# Reshaping a minibinder against Cys-tRNA(Pro)/Cys-tRNA(Cys) deacylase

The surface this minibinder covers on Cys-tRNA(Pro)/Cys-tRNA(Cys) deacylase is built largely from loops, where hydrophobic side chains lie among charged groups and exposed backbone.

Target sequence: MAQGKGKTNAMRILDNNKINYTTHSYENNDGKIDGVAVAHKIEKDVNQVFKTLVTQGHSKEFYVFVIPVAEELDMKKASKIAGEKNIEMIHVKDINKVTGYIRGGCSPLGMKKIFKTFIQENALLFDTIVFSGGKIGSQIEMNPNDLKKAIECSFVDIIKTN

Starting binder, 79 residues: MIKKEEDLTEEEKKEAQEKFEDIIFYMEQTQIPYKKREEFYKMSYEEKMKFVKILEKTPEKDYIKVIKKILDEAEKKRQ

Folding the sequences together gives this model.
Amino acid sequence: MAQGKGKTNAMRILDNNKINYTTHSYENNDGKIDGVAVAHKIEKDVNQVFKTLVTQGHSKEFYVFVIPVAEELDMKKASKIAGEKNIEMIHVKDINKVTGYIRGGCSPLGMKKIFKTFIQENALLFDTIVFSGGKIGSQIEMNPNDLKKAIECSFVDIIKTN
Amino acid sequence: MIKKEEDLTEEEKKEAQEKFEDIIFYMEQTQIPYKKREEFYKMSYEEKMKFVKILEKTPEKDYIKVIKKILDEAEKKRQ
Repeated sequence: MAQGKGKTNAMRILDNNKINYTTHSYENNDGKIDGVAVAHKIEKDVNQVFKTLVTQGHSKEFYVFVIPVAEELDMKKASKIAGEKNIEMIHVKDINKVTGYIRGGCSPLGMKKIFKTFIQENALLFDTIVFSGGKIGSQIEMNPNDLKKAIECSFVDIIKTN
Repeated sequence: MIKKEEDLTEEEKKEAQEKFEDIIFYMEQTQIPYKKREEFYKMSYEEKMKFVKILEKTPEKDYIKVIKKILDEAEKKRQ
């Protein structure tokens, strides 16, 4: 298969850890690239597709939050889980400097440093979840429990409720 | 001056698309709700380019406020 062309750092980490995954490709020629649009394009349950949010705490430490694409991070829950007085989303212009990814391709896997990562516990309701493969147009699908093999993560309640 | 979509070269189309993508990712990263972000997709090319030009002249500290205002105004025009 010619699919090995264009492997991202996230995919290489999964390969190196011998973690099973599949990939999905989608077209971005219509400009609809937010996570909900992506879920529809790859025909996955919106609740099964996750977005990666990078934050900085009062301590200046960075924290990664992985939540369903249609949900919002609860900043109070997030700061409490991280052990911070408060947290802020980092600016988009800083994503590359902090993570090594270009905008729109931020994956929880393969950032240039290991950051504490918190994943919405709903991920464990699925055999697999979907998230960015490290570039626009590419998604990774894998067992959420296997993420612990590759990153420092825990499954927690961090989304806003109704 | 904003060119009409029909007059764009392929390179200009690609540049515009990248700017629209930057706005979409910024809105997602800054927790603007999906219902509000969705309004951006309903905008015409010219409305989207006006959005881009406004943000290019906006200090970053004011981006969230300005984005919400533009999205709210677009939503009101549609009602």

The binder's first helix runs across target I33, R103, G104, V92 and M89. The loop that follows reaches target E72 and L73, the second helix lies beside target D34 and V36, and the fourth meets target H91 and K93.

All structures here are computed, and every outcome comes from a predicted rating of the interface, not a measurement. Each variant is compared with the parent, the best design so far, and replacements are always in the binder.

## 1. D22->Q, E28->I, Y41->T, E60->D

Predicted affinity decreases sharply. The variant cannot be placed reliably, so only the old contacts offer clues. Binder D22 pairs with target R103, E28 and Y41 hydrogen-bond to the target backbone from I33 to G35, and E60 pairs with target K93. Disturbing so many polar links may be too costly, but no single replacement can be blamed.

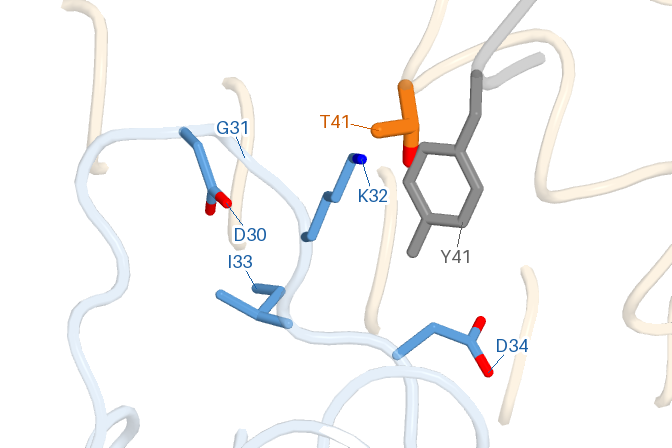
Y41->T, with the old side chain gray, the new one orange and target residues D30 to D34 blue. Each close-up shows one of several predicted models, with close polar atoms joined by dashes; some don't hold up in repeat predictions, and the text doesn't count them.

## 2. I24->E, F25->W, Q29->F, Y34->I

This variant ranks far worse and has no dependable model. On the first helix, E24 would bring a negative charge near target D34, W25 adds bulk, and F29 cannot make glutamine's hydrogen bonds to the target backbone. I34 removes a ring from beside target V36. Any of these could contribute.

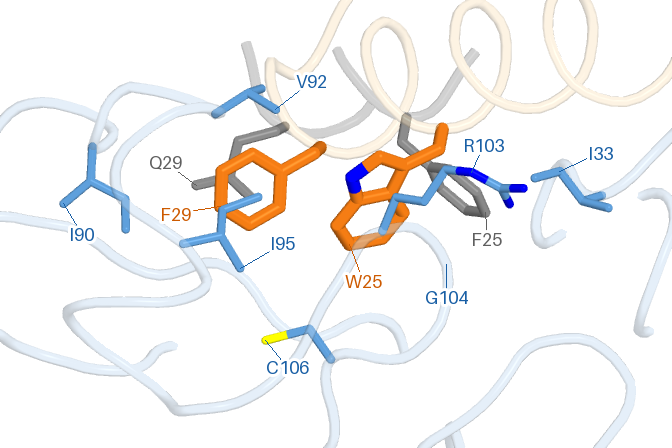
Q29->F and F25->W near target I33, I90, V92 and R103.

## 3. E21->I, I24->A, F25->H, E60->N

The design ranks worse, so the starting binder remains the parent. Its positions 21, 24 and 25 all touch target I33, and a small alanine and a polar histidine might cover that side chain poorly. N60 also gives up the charge that pairs with target K93. The new binding geometry is too uncertain to check either idea.

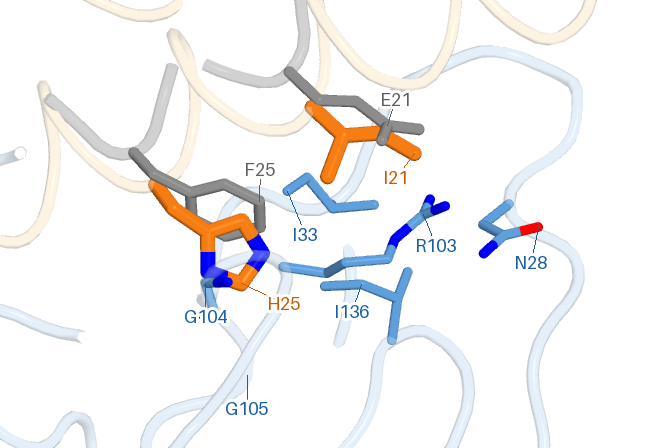
F25->H and E21->I near target N28, I33, R103 and I136.

## 4. E21->I, F25->I, K50->E

Predicted affinity increases, and all three replacements are carried forward. Binder I21 keeps its contact with target I33 but loses glutamate's links to N28 and R103. Binder E18 takes over the salt bridge to R103, and Q17 gains a hydrogen bond to the backbone of target N29.

I25 still meets target I33, R103 and G104, and trades I136 for V92. E50, on the third helix, has no lasting target contact, while binder E60 loses its salt bridge. The two isoleucines plausibly suit the hydrophobic surface around I33, though their effects are not isolated.

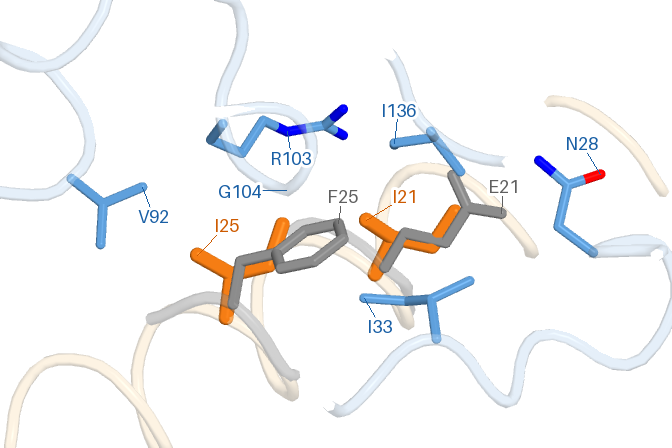
F25->I and E21->I near target I33, V92, R103 and G104.

## 5. Q17->L

The variant ranks better and becomes the parent. On the first helix, Q17 hydrogen-bonds to the backbone of target N29, whereas leucine simply rests against that residue. A hydrogen bond at the edge of an interface competes with water, so nonpolar contact may be worth more here.

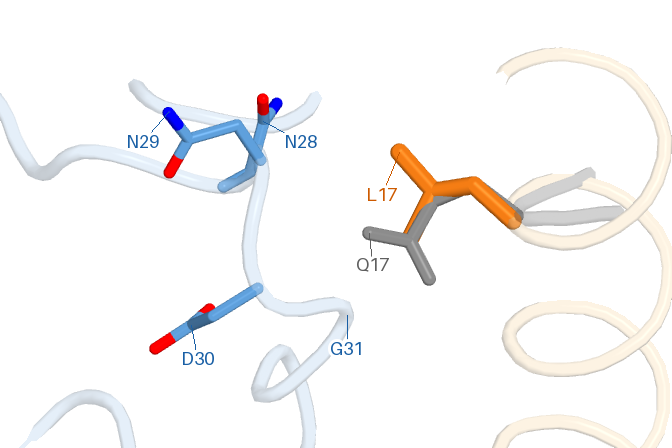
Q17->L beside target residues N28 to G31.

## 6. L17->S, E28->N, Q29->I

Together these lower predicted affinity. S17 loses the contact with target N29 and only grazes N28. Binder N28 hydrogen-bonds to target K51 but no longer to the G35 backbone. I29 stays against target M89 and V92, yet cannot keep glutamine's bond to the I90 backbone. Binder Y41 also loses a bond to target D34, so the cost may be spread over several positions.

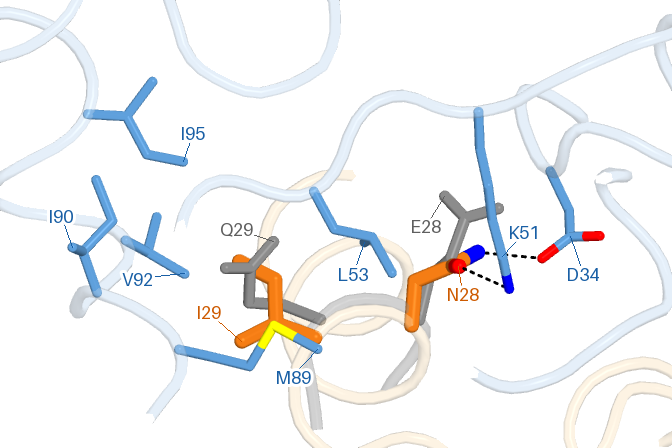
Q29->I and E28->N near target K51, M89, I90 and V92.

## 7. Y26->F

The ranking is essentially unchanged, and the parent stays. Y26, on the first helix, lies against target V92, which phenylalanine only brushes. The tyrosine hydroxyl appears to contribute little.

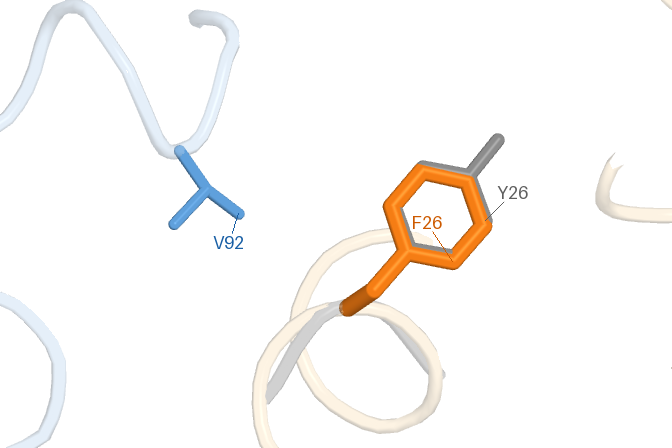
Y26->F beside target V92.

## 8. Y26->M

Predicted affinity holds level, so tyrosine is kept. Methionine preserves the contact with target V92, suggesting that an aromatic ring is not required. Elsewhere, binder E28 is no longer close to the like charge of target D34, and Y41 loses its bond to the target I33 backbone, with no evident net effect.

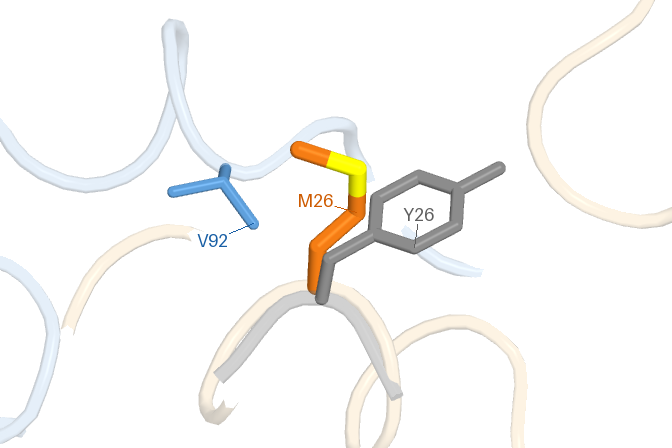
Y26->M beside target V92.

## 9. I24->V

This replacement increases predicted affinity and is carried forward. Valine is one carbon smaller and touches the same target residues, I33 and D34, while binder E18 loses a backbone hydrogen bond with target R103. A smaller side chain may seat the first helix more comfortably, but the contacts do not explain the gain.

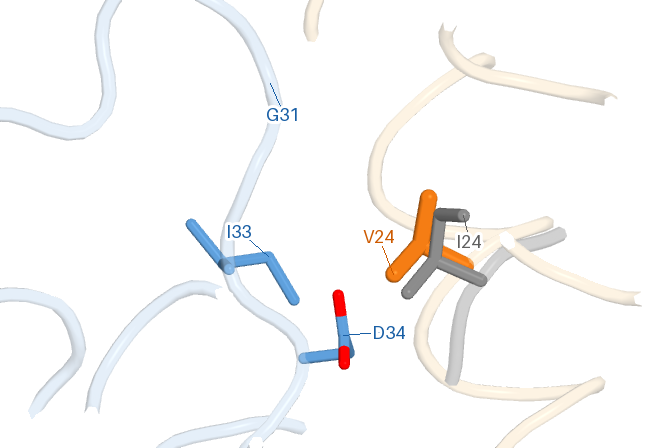
I24->V beside target G31, I33 and D34.

## 10. I21->Q

The variant ranks worse. Glutamine still touches target I33 and adds a hydrogen bond to the N28 backbone, but the salt bridge from binder E18 to target R103 disappears. That loss, or a more polar neighbor for I33, may outweigh the new bond.

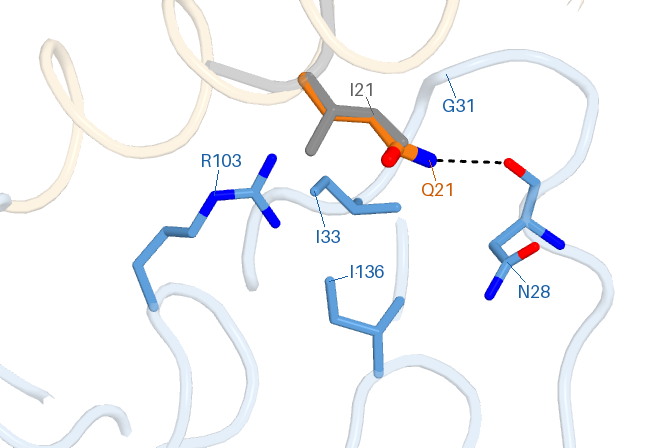
I21->Q near target N28, I33 and R103.

## 11. I25->W, R37->A, E60->H

Predicted affinity decreases. W25 reaches target I95 but lets go of I33. On the second helix, A37 still touches target D34 but cannot form arginine's salt bridge. H60 leans on target K93, which the parent's glutamate only skims. The lost I33 contact and the lost charge pair are both reasonable suspects.

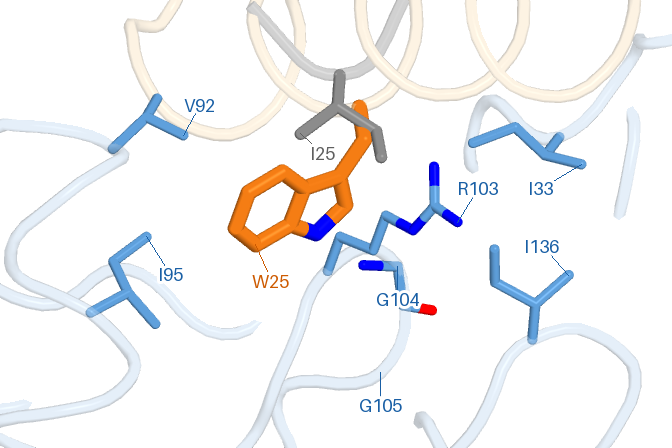
I25->W among target I33, V92, I95, R103 and G104.

## 12. I25->M, Q29->L, Y34->R, Y41->F

This combination ranks far worse. M25 keeps target I33 and G104 but loses V92 and R103. L29 touches target I95 and gives up the bond to the I90 backbone, and R34 retains only target V36. Without a hydroxyl, F41 still meets target K32 but forfeits tyrosine's hydrogen bonds to I33 and D34. Similar shapes probably cannot make up for the missing polar groups, although the effects cannot be separated.

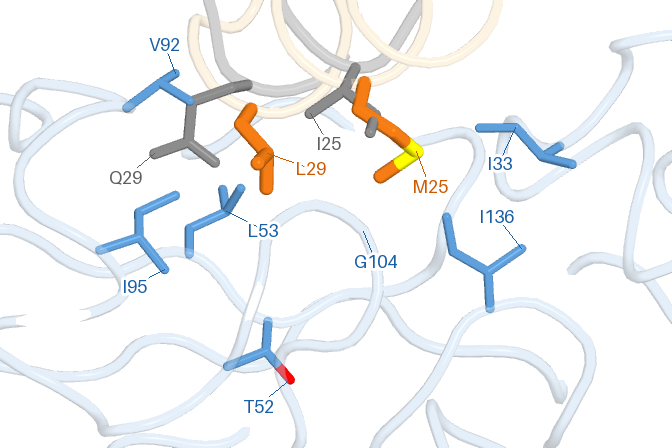
Q29->L and I25->M near target I33, V92, I95 and G104.

## 13. Q31->G

With glycine here, predicted affinity decreases. Q31 extends from the loop after the first helix to lie against target E72, L73 and M89 and hydrogen-bond to the L73 backbone. Glycine leaves only a faint touch on E72, and may also loosen the binder's loop.

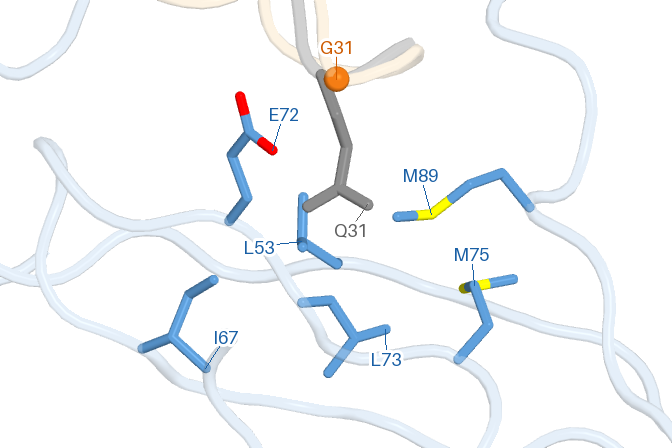
Q31->G near target E72, L73 and M89.

## 14. Y26->F, T30->F, Y34->H, K53->Q

The variant ranks better, and all four replacements pass into the parent. At the end of the first helix, F30 reaches target M89, where threonine had no stable contact. F26 settles against target V92, which the parent's tyrosine only grazes. H34 keeps target V36 but leaves D34, and binder Y41 loses its bond to that aspartate's backbone. Q53, on the third helix, does not engage the target. Added hydrophobic contact is a plausible cause, but no replacement can take the credit alone.

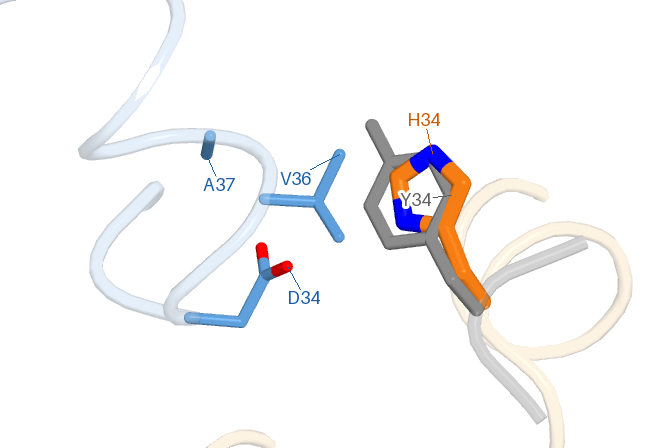
Y34->H beside target D34, V36 and A37.

## 15. E28->G

Predicted affinity falls. Although binder E28 sits near the like charge of target D34, it also lies against K51 and hydrogen-bonds to the G35 backbone. Glycine makes none of these contacts. Other links go too: binder F30 with target M89, the R37 salt bridge with target D34, and Y41 with the target I33 backbone. The glutamate may organize its surroundings, and glycine may also weaken the first helix.

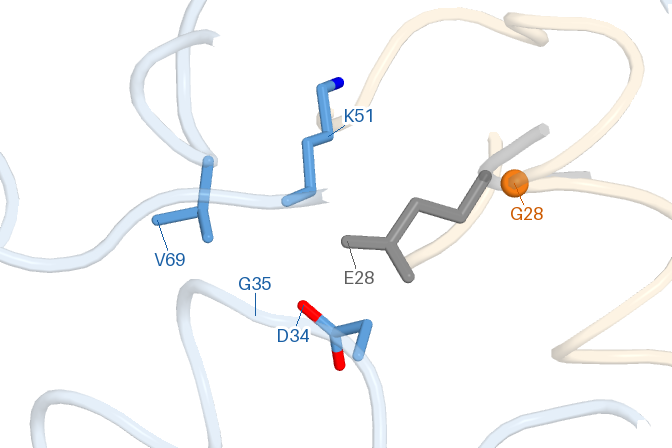
E28->G near target D34, G35, K51 and V69.

## 16. I67->A

The design ranks about the same, and the replacement is not kept. Binder position 67, on the fourth helix, makes no persistent target contact with either side chain. Binder F30 gains a contact with target H91 while F26 loses target V92, shifts that may be minor or may cancel.

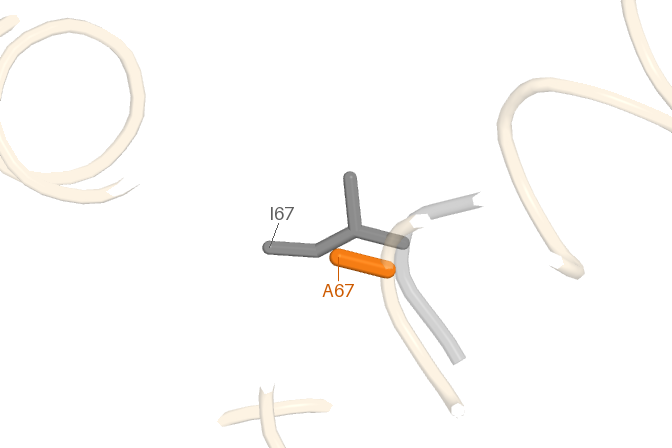
I67->A in the binder, with no target residue near enough to draw.

## 17. I25->Q, E28->S, Q31->H

A large decrease in predicted affinity follows. No trustworthy arrangement of the complex emerges, so any explanation rests on the parent. Q25 would put a polar group between target I33 and V92, S28 may be too short to reach target G35 and K51, and H31 may miss the target L73 backbone.

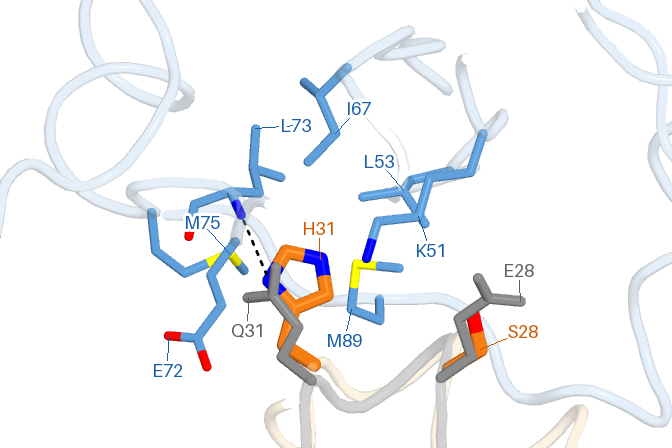
Q31->H and E28->S near target K51, E72, L73 and M89.

## 18. I25->W

On its own, tryptophan ranks worse, and isoleucine stays. As in variant 11, it gains target I95 and loses I33. Binder E18 also loses its salt bridge to target R103, and Q29 and Y41 lose their bonds to the backbone of target I90 and I33. The large ring seems to push neighboring contacts out of alignment.

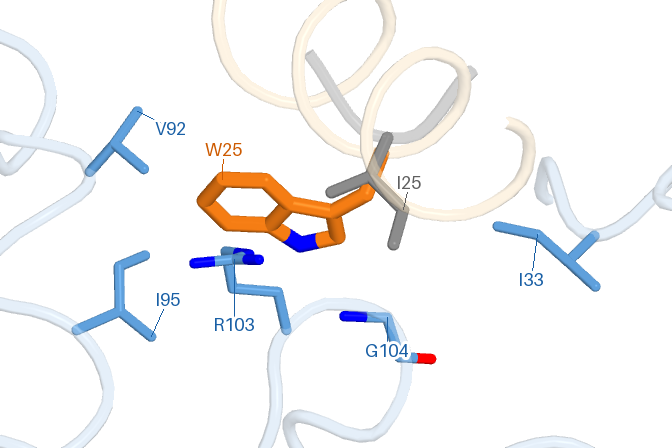
I25->W among target I33, V92, I95, R103 and G104.

## What this target wants from a binder

The best design is variant 14, which ranks far better than the start. It carries Q17->L, E21->I, I24->V, F25->I, Y26->F, T30->F, Y34->H, K50->E and K53->Q.

Final sequence: MIKKEEDLTEEEKKEALEKFIDIVIFMEQFQIPHKKREEFYKMSYEEKMEFVQILEKTPEKDYIKVIKKILDEAEKKRQ

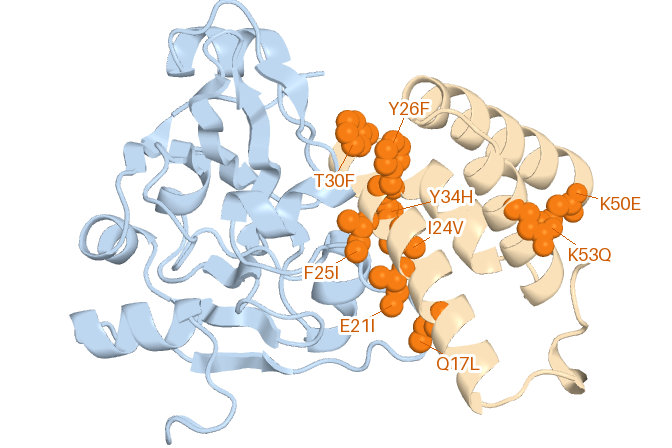
The final complex, with the target pale blue, the binder pale orange and the side chains that differ from the start as orange spheres.

The predictions favor a first helix with modest aliphatic side chains: leucine at 17 against target N29, isoleucine at 21 and valine at 24 against target I33, and isoleucine at 25 spanning target I33 and V92. Position 26 tolerates tyrosine, phenylalanine or methionine. Phenylalanine at 30 and histidine at 34, against target M89 and V36, are supported only as part of a group.

They also favor polar side chains that reach the target's backbone, most clearly binder E28 to G35 and binder Q31 to L73. Binder Q29, R37 and Y41, which engage target I90, D34 and I33, look worth keeping, though each is replaced only in combination. Binder E18 and D22 supply acidic partners for target R103.

The changes to avoid, by these predictions, are tryptophan at 25, glutamine at 21, glycine at 28 or 31, and the removal of several bonds to the target's backbone at once.